A glycine, the middle one of three in a row, marks this site on nucleoid-associated protein E4H34_05265 from Alphaproteobacteria. With no side chains, the three leave a loop of bare backbone near a helix carrying both acidic and hydrophobic residues. The binder was a 122-residue nanobody, and its complexes with the target were modelled, so every structure and binding outcome here is a prediction, not a measurement.

Target sequence: MREILEQAKQMQQKAADMQRAMADVEVEGAAGGGMVRAVLSGNGVLKRVIIDPSLMKESEREILEDLVVAAHGDAKAKLERRMADEMKELAGKFGLPPGLGI

Starting nanobody: QVQLQESGGGLVQAGGSLRLSCAASGNTSSIIVMGWYRQAPGKEREFVASILRSGITAYADSVKGRFTISRDNAKNTVYLQMNSLKPEDTAVYYCAVRARIPGGGHVLQMYWGQGTQVTVSS

This is the structural model for those sequences.
Amino acid sequence: MREILEQAKQMQQKAADMQRAMADVEVEGAAGGGMVRAVLSGNGVLKRVIIDPSLMKESEREILEDLVVAAHGDAKAKLERRMADEMKELAGKFGLPPGLGI
Amino acid sequence: QVQLQESGGGLVQAGGSLRLSCAASGNTSSIIVMGWYRQAPGKEREFVASILRSGITAYADSVKGRFTISRDNAKNTVYLQMNSLKPEDTAVYYCAVRARIPGGGHVLQMYWGQGTQVTVSS
Repeated sequence: MREILEQAKQMQQKAADMQRAMADVEVEGAAGGGMVRAVLSGNGVLKRVIIDPSLMKESEREILEDLVVAAHGDAKAKLERRMADEMKELAGKFGLPPGLGI
Repeated sequence: QVQLQESGGGLVQAGGSLRLSCAASGNTSSIIVMGWYRQAPGKEREFVASILRSGITAYADSVKGRFTISRDNAKNTVYLQMNSLKPEDTAVYYCAVRARIPGGGHVLQMYWGQGTQVTVSS
């Protein structure tokens, strides 16, 4: 009983440490063959948008807007996959089956 | 809302050429980007080339100077001309598009073809 409680406390502490460390993680998404790239932090904050100069024309404005949204979505999907992998690894270290963190 | 049909894959010797085609149907006026990806056995799917509705193109470094993407707006078809093919170009090639969805603002939906095999023998 006490050993199980101590393992739960250690898992909670490791999860909190991971959340803090994720602020330093960056994930890059891209769209339009890399003409727009979006960089998110591990906390989901948009840190940079990098735009190919060929899109910096009035006639390209709507396509640029579309590609920014797409690049952000790509980065978000990559971040979500990384978060899922990190949580799976954490659960494995404490001998918990995946899904008990429900 | 968008359907894609690829064609033009096959077996070719190193140094040879192939031309892939991808015809789009359905709500084709919503398409903003068309392009090609490829996936070799045991590898992740990777970007090959794209063409924007405005005509601007982009290529992966590994194919620059050998592959050319183009489109026929009247047929809603994108092409990939592949020249100077190498064994490392062997992969399943997928057509892909990004299209606007009704009421989604600038949100784009990704649509994929079923893929066409390209095999380059040495």

Residues are numbered sequentially along each chain, not by an antibody scheme. At the start, the nanobody's framework F47 and CDR2 residue A58 lay against target G33, and other CDR2 residues reached target M35, S54, E60 and L67. CDR1 and CDR3 met the helix spanning target E62 to A70. Each design was made from, and compared with, the best one so far, called the parent sequence.

## Design 1: T57→E

T57→E in CDR2 was predicted to be neutral. Threonine only grazed target M35, and glutamate did the same, so the added charge apparently found no partner. Like any mutation that brought no gain, it was not carried forward.

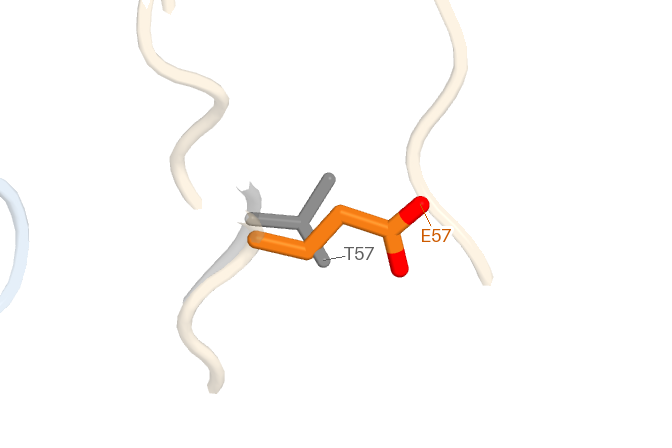
T57→E, with no target residue near enough to draw; close-ups show the old side chain in gray, the new one in orange and target residues in blue. The close-ups each come from a single predicted structure, whose polar contacts are dashed; the description keeps to bonds found in a majority of the models.

## Design 2: R100→K

Predicted affinity held steady with R100→K in CDR3. Lysine kept arginine's salt bridges to target E62 and D66, suggesting that either positive group suited this acidic patch. Binder I32 lost its packing on target D66, and binder H106 its hydrogen bond to target E65, at no evident cost.

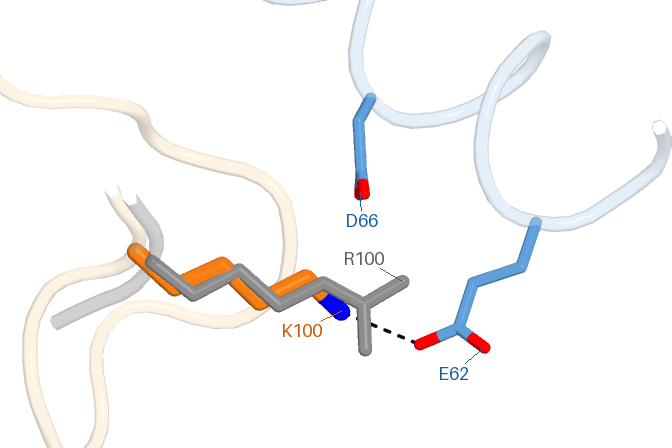
R100→K beside target E62 and D66.

## Design 3: S54→K

The CDR2 mutation S54→K was predicted to diminish binding. Serine had hydrogen-bonded to target E60, whereas lysine bonded to the backbone of target S59. Although its charge complemented E60, lysine was probably too long to take over the short hydroxyl's role.

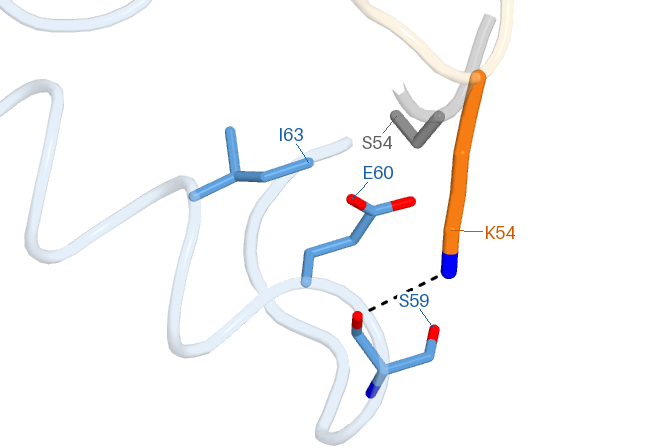
S54→K with target S59, E60 and I63.

## Design 4: I32→V

I32→V in CDR1 left the modelled interface about as good as before. Valine, shorter by one carbon, still packed against target I63 and D66, so that carbon seemed dispensable.

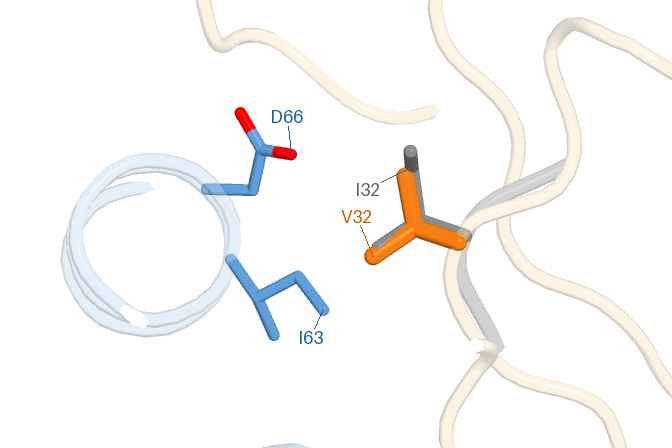
I32→V next to target I63 and D66.

## Design 5: R98→E

With R98→E in CDR3, predicted affinity rose. Arginine had rested against target A70, while glutamate hydrogen-bonded to the backbone of target G32. A carboxylate is well suited to an exposed backbone amide, and it may also have been more welcome than expected from the acidic helix nearby because it faced the glycine loop.

The surroundings shifted too. Binder V33 now packed on target G32, binder S50 hydrogen-bonded to that glycine's backbone, and binder L108 took up target A70, although binder A58 left target G33. The gain plausibly came from this closer fit as a whole. This design became the parent sequence.

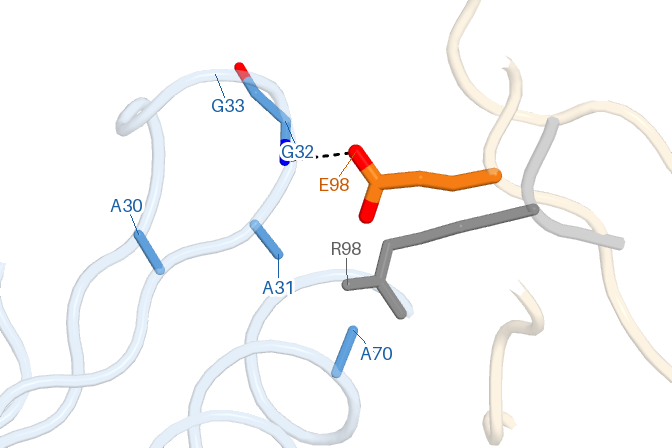
R98→E with target A30, A31, G32, G33 and A70.

## Design 6: R100→S

The modelled interface deteriorated with R100→S. Short and uncharged, serine made no lasting contact in place of the salt bridges to target E62 and D66, and binder H106 lost its hydrogen bond to target E65. Lysine had shed that same bond harmlessly, so the missing charge and reach were the likelier cause.

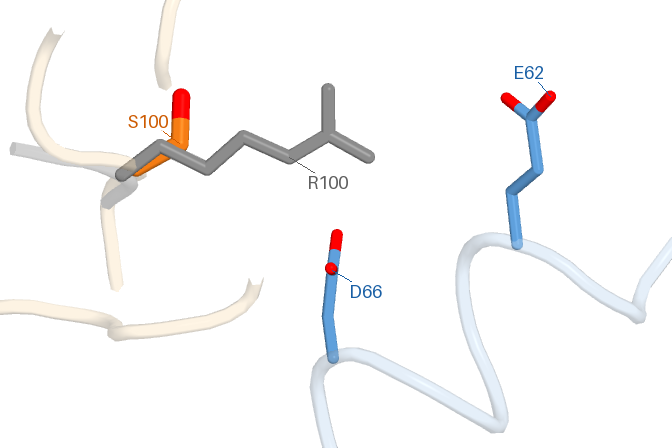
R100→S near target E62 and D66.

## Design 7: I32→V

Tried again, now alongside E98, I32→V was once more predicted to be neutral. Both side chains packed on target I63, and binder L52 gained contact with it as well. A modest aliphatic group appeared sufficient in either background.

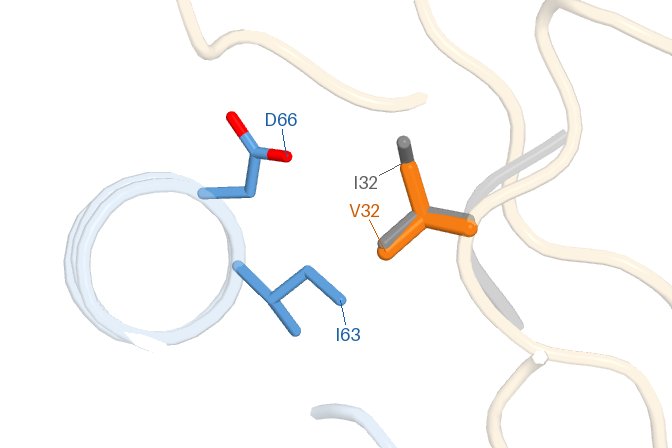
I32→V in the E98 background, with target I63 and D66.

## Design 8: E98→I

Predicted affinity fell sharply with E98→I. Isoleucine cannot make glutamate's side-chain hydrogen bond to target G32, and modelling found no reliable placement for the nanobody. Arginine had managed without that bond, so a branched, nonpolar group beside exposed backbone may have been a further problem.

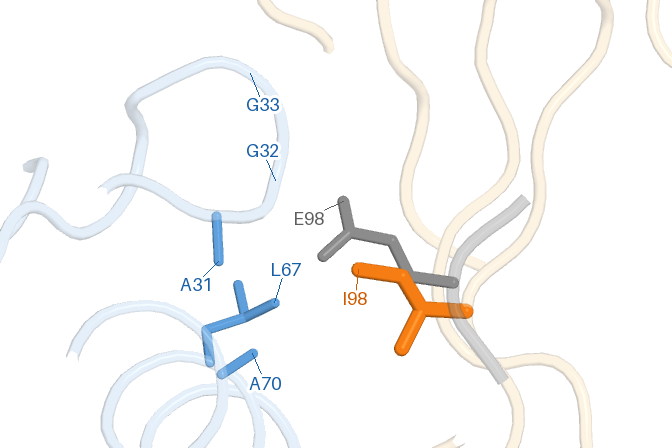
E98→I with target A31, G32, G33, L67 and A70.

## Design 9: I56→L

I56→L in CDR2 made no appreciable difference to predicted binding. Isoleucine packed against target M35, S54 and E60, and its isomer kept S54 and E60. Neither the lost M35 contact nor binder R100's lost salt bridge to target E62 seemed essential.

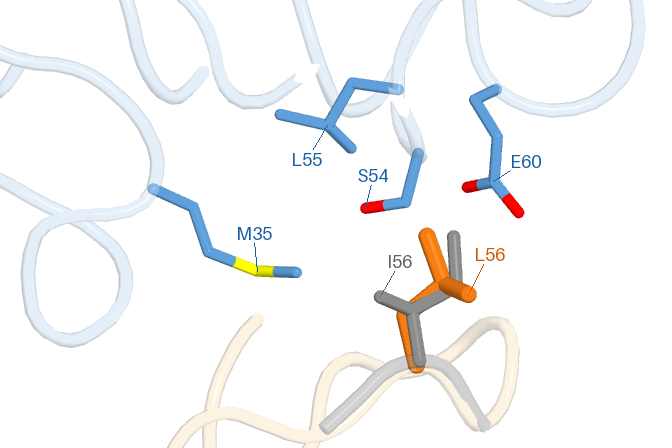
I56→L among target M35, S54, L55 and E60.

## Design 10: V33→Y

V33→Y in CDR1 was predicted to be strongly deleterious. Valine had sat against target G32, but with tyrosine no trustworthy binding arrangement emerged. Glycine lets a partner come very close, and a large ring probably prevented that approach.

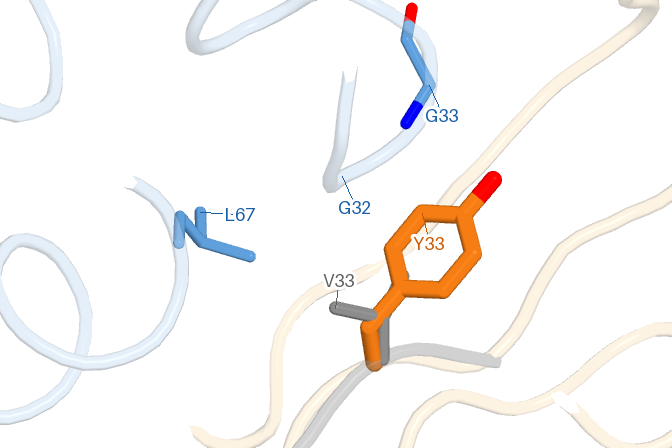
V33→Y with target G32, G33 and L67.

## Design 11: S54→L

Predicted affinity dropped with S54→L. Leucine lay against target S59 and E60 but could not replace serine's hydrogen bond to E60. Lysine had also forfeited that bond, which suggests a preference for a small donor here.

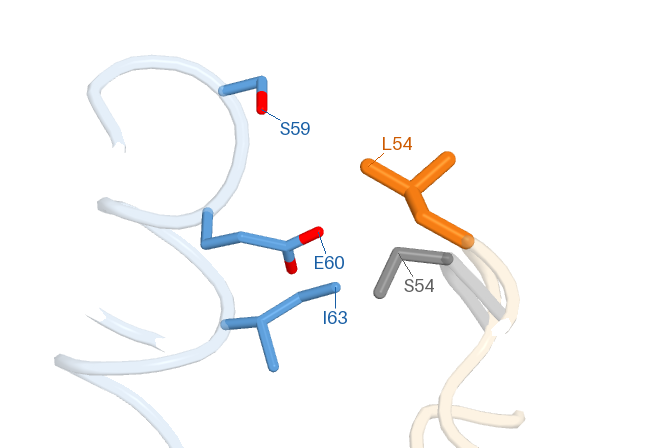
S54→L beside target S59, E60 and I63.

## Design 12: V33→I

The modelled interface deteriorated greatly with V33→I. Isoleucine packed on target L67 instead of target G32. Just one added carbon was involved, so together with tyrosine this implied a tight size limit, which a new hydrophobic contact did not offset.

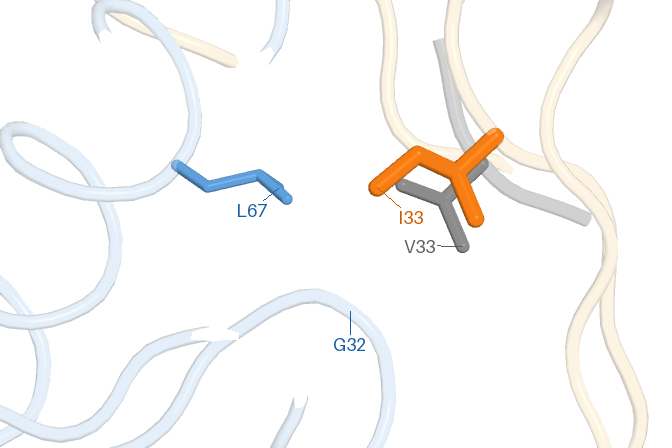
V33→I with target G32 and L67.

## Design 13: I56→Y

I56→Y was predicted to diminish binding severely. Tyrosine kept the packing on target S54 and E60, left target M35 and added a hydrogen bond to target K57. Since leucine had left M35 without penalty, the contacts do not explain the loss well; the rigid ring may have fitted poorly.

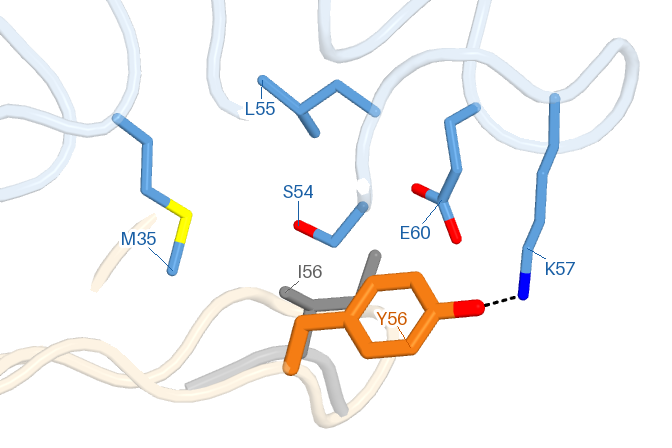
I56→Y with target M35, S54, L55, K57 and E60.

## Design 14: I56→H

I56→H was predicted to be deleterious, though less so than tyrosine. Histidine stayed on target M35 and hydrogen-bonded to target E60, but gave up isoleucine's packing on target S54 and E60. Binder E98 gained contact with target A31. Both rings thus fared worse despite new hydrogen bonds, suggesting that this spot suited an aliphatic shape.

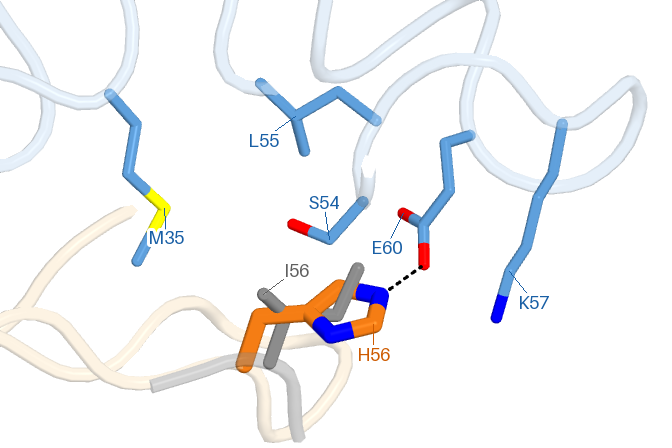
I56→H with target M35, S54, L55, K57 and E60.

## Design 15: I101→V

Predicted binding was essentially unchanged by I101→V in CDR3. Neither side chain touched the target consistently, so trimming this one had little to affect.

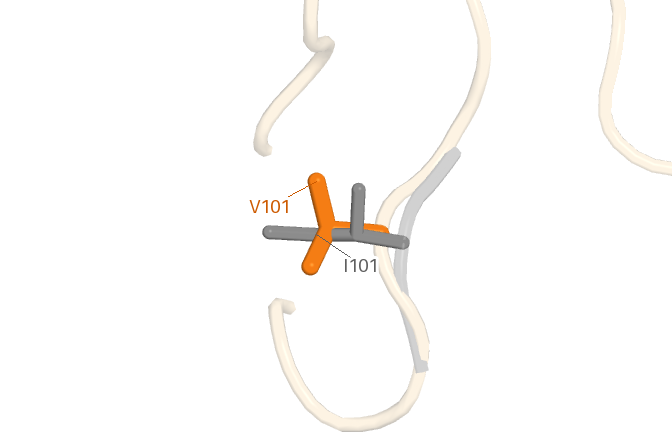
I101→V, with no target residue close enough to be shown.

## Design 16: S50→Q

With S50→Q in CDR2, predicted affinity fell steeply. Glutamine kept serine's hydrogen bond to the backbone of target G32, added another to target G33 and packed on G32. Meanwhile binder I56 and A58 both lost target M35, and binder H106 lost its bond to target E65, although binder E98 gained target A31. The longer side chain may have won its local contacts by pushing the rest of the interface out of position.

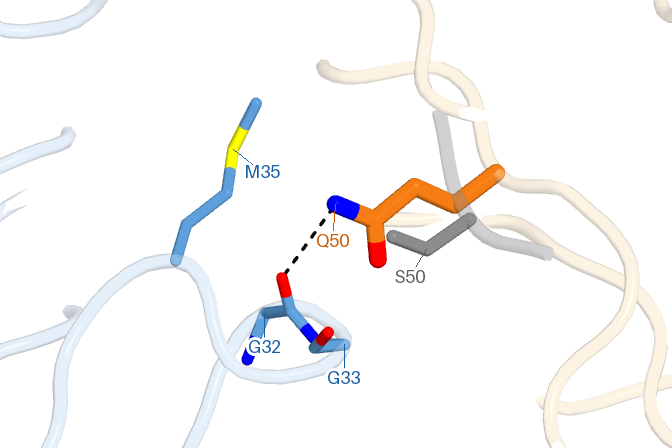
S50→Q against target G32, G33 and M35.

## Design 17: I32→Y

The modelled interface worsened with I32→Y. Tyrosine packed on target I63 as isoleucine had, but binder H106 lost both its hydrogen bond and its packing with target E65. Given that the smaller valine was tolerated, the ring's bulk perhaps disturbed how CDR3 met the helix.

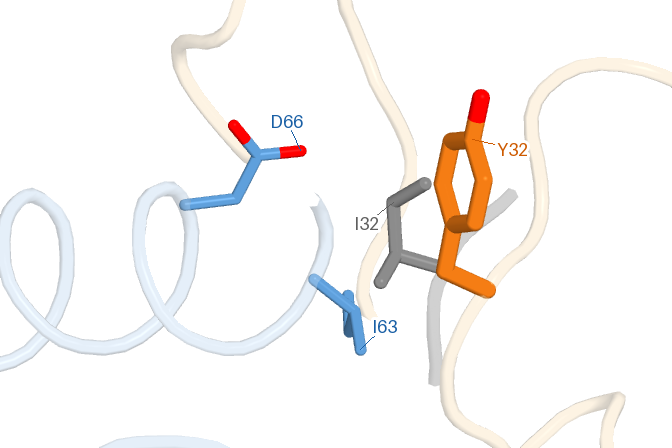
I32→Y near target I63 and D66.

## Design 18: A58→F

A58→F in CDR2 was predicted to boost binding. Alanine had touched only target M35, while phenylalanine spread across target G33, G34, M35 and D52. A flat aromatic ring can lie on glycine backbone and pack well against methionine, which probably explains the gain.

Binder L52 also picked up target I63, and binder E98 target A31. Binder I56 lost target M35, R100 its salt bridge to target E62, and H106 its hydrogen bond to target E65, all contacts that neutral designs had shed before. This became the new parent sequence.

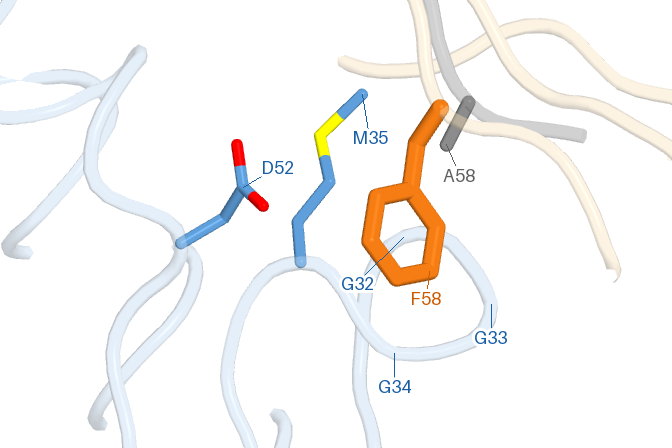
A58→F with target G32, G33, G34, M35 and D52.

## Design 19: S50→R

S50→R was predicted to be highly deleterious. Where serine had hydrogen-bonded to the backbone of target G32, arginine gave no dependable model of the complex. As with glutamine, the likely reason was too little room beside the glycine loop.

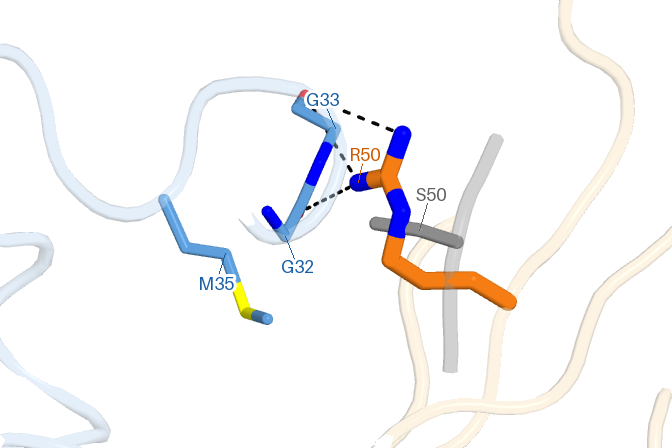
S50→R with target G32, G33 and M35.

## What the target wants

The best design overall was design 18, carrying R98→E/A58→F. Its predicted binding was far better than that of the starting nanobody, and its interface was modelled with moderate confidence.

Final sequence: QVQLQESGGGLVQAGGSLRLSCAASGNTSSIIVMGWYRQAPGKEREFVASILRSGITFYADSVKGRFTISRDNAKNTVYLQMNSLKPEDTAVYYCAVEARIPGGGHVLQMYWGQGTQVTVSS

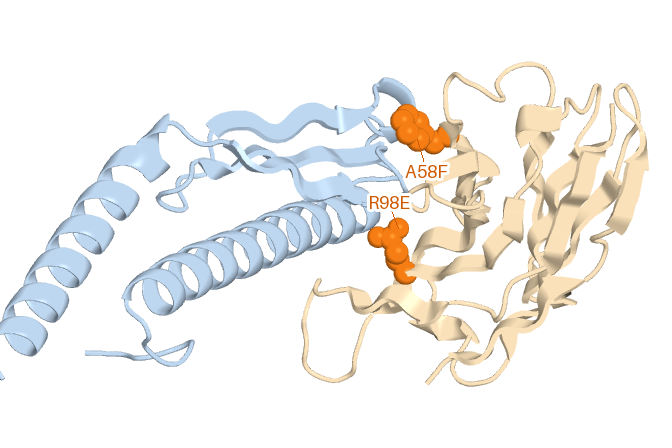
The whole final complex, with the target in pale blue, the binder in pale orange and side chains that differ from the start as orange spheres.

Above all, the predictions favor a close fit around the target's glycine loop. Binder E98 and S50 hydrogen-bonded to the G32 backbone, V33 packed against it, and F58 covered the stretch from G33 to M35, with framework F47 also on G33. This calls for glutamate at binder position 98, small side chains at 33 and 50, and an aromatic ring at 58.

Along the target's helix, they favor a long positive side chain at binder position 100, facing target D66, and isoleucine or valine at 32, against target I63. Binder L52, H106 and L108 also contacted this helix but were never varied. Near target E60, they favor serine at binder position 54 and isoleucine or leucine at 56. The conservative change at 101 and the added charge at 57 mattered little.

The changes to avoid, by these predictions, are enlarging binder residues 33, 50 or 54, placing rings at 32 or 56, putting isoleucine at 98, and swapping the long cation at 100 for a short neutral group. An extra hydrogen bond did not make up for a side chain that seemed to fit poorly.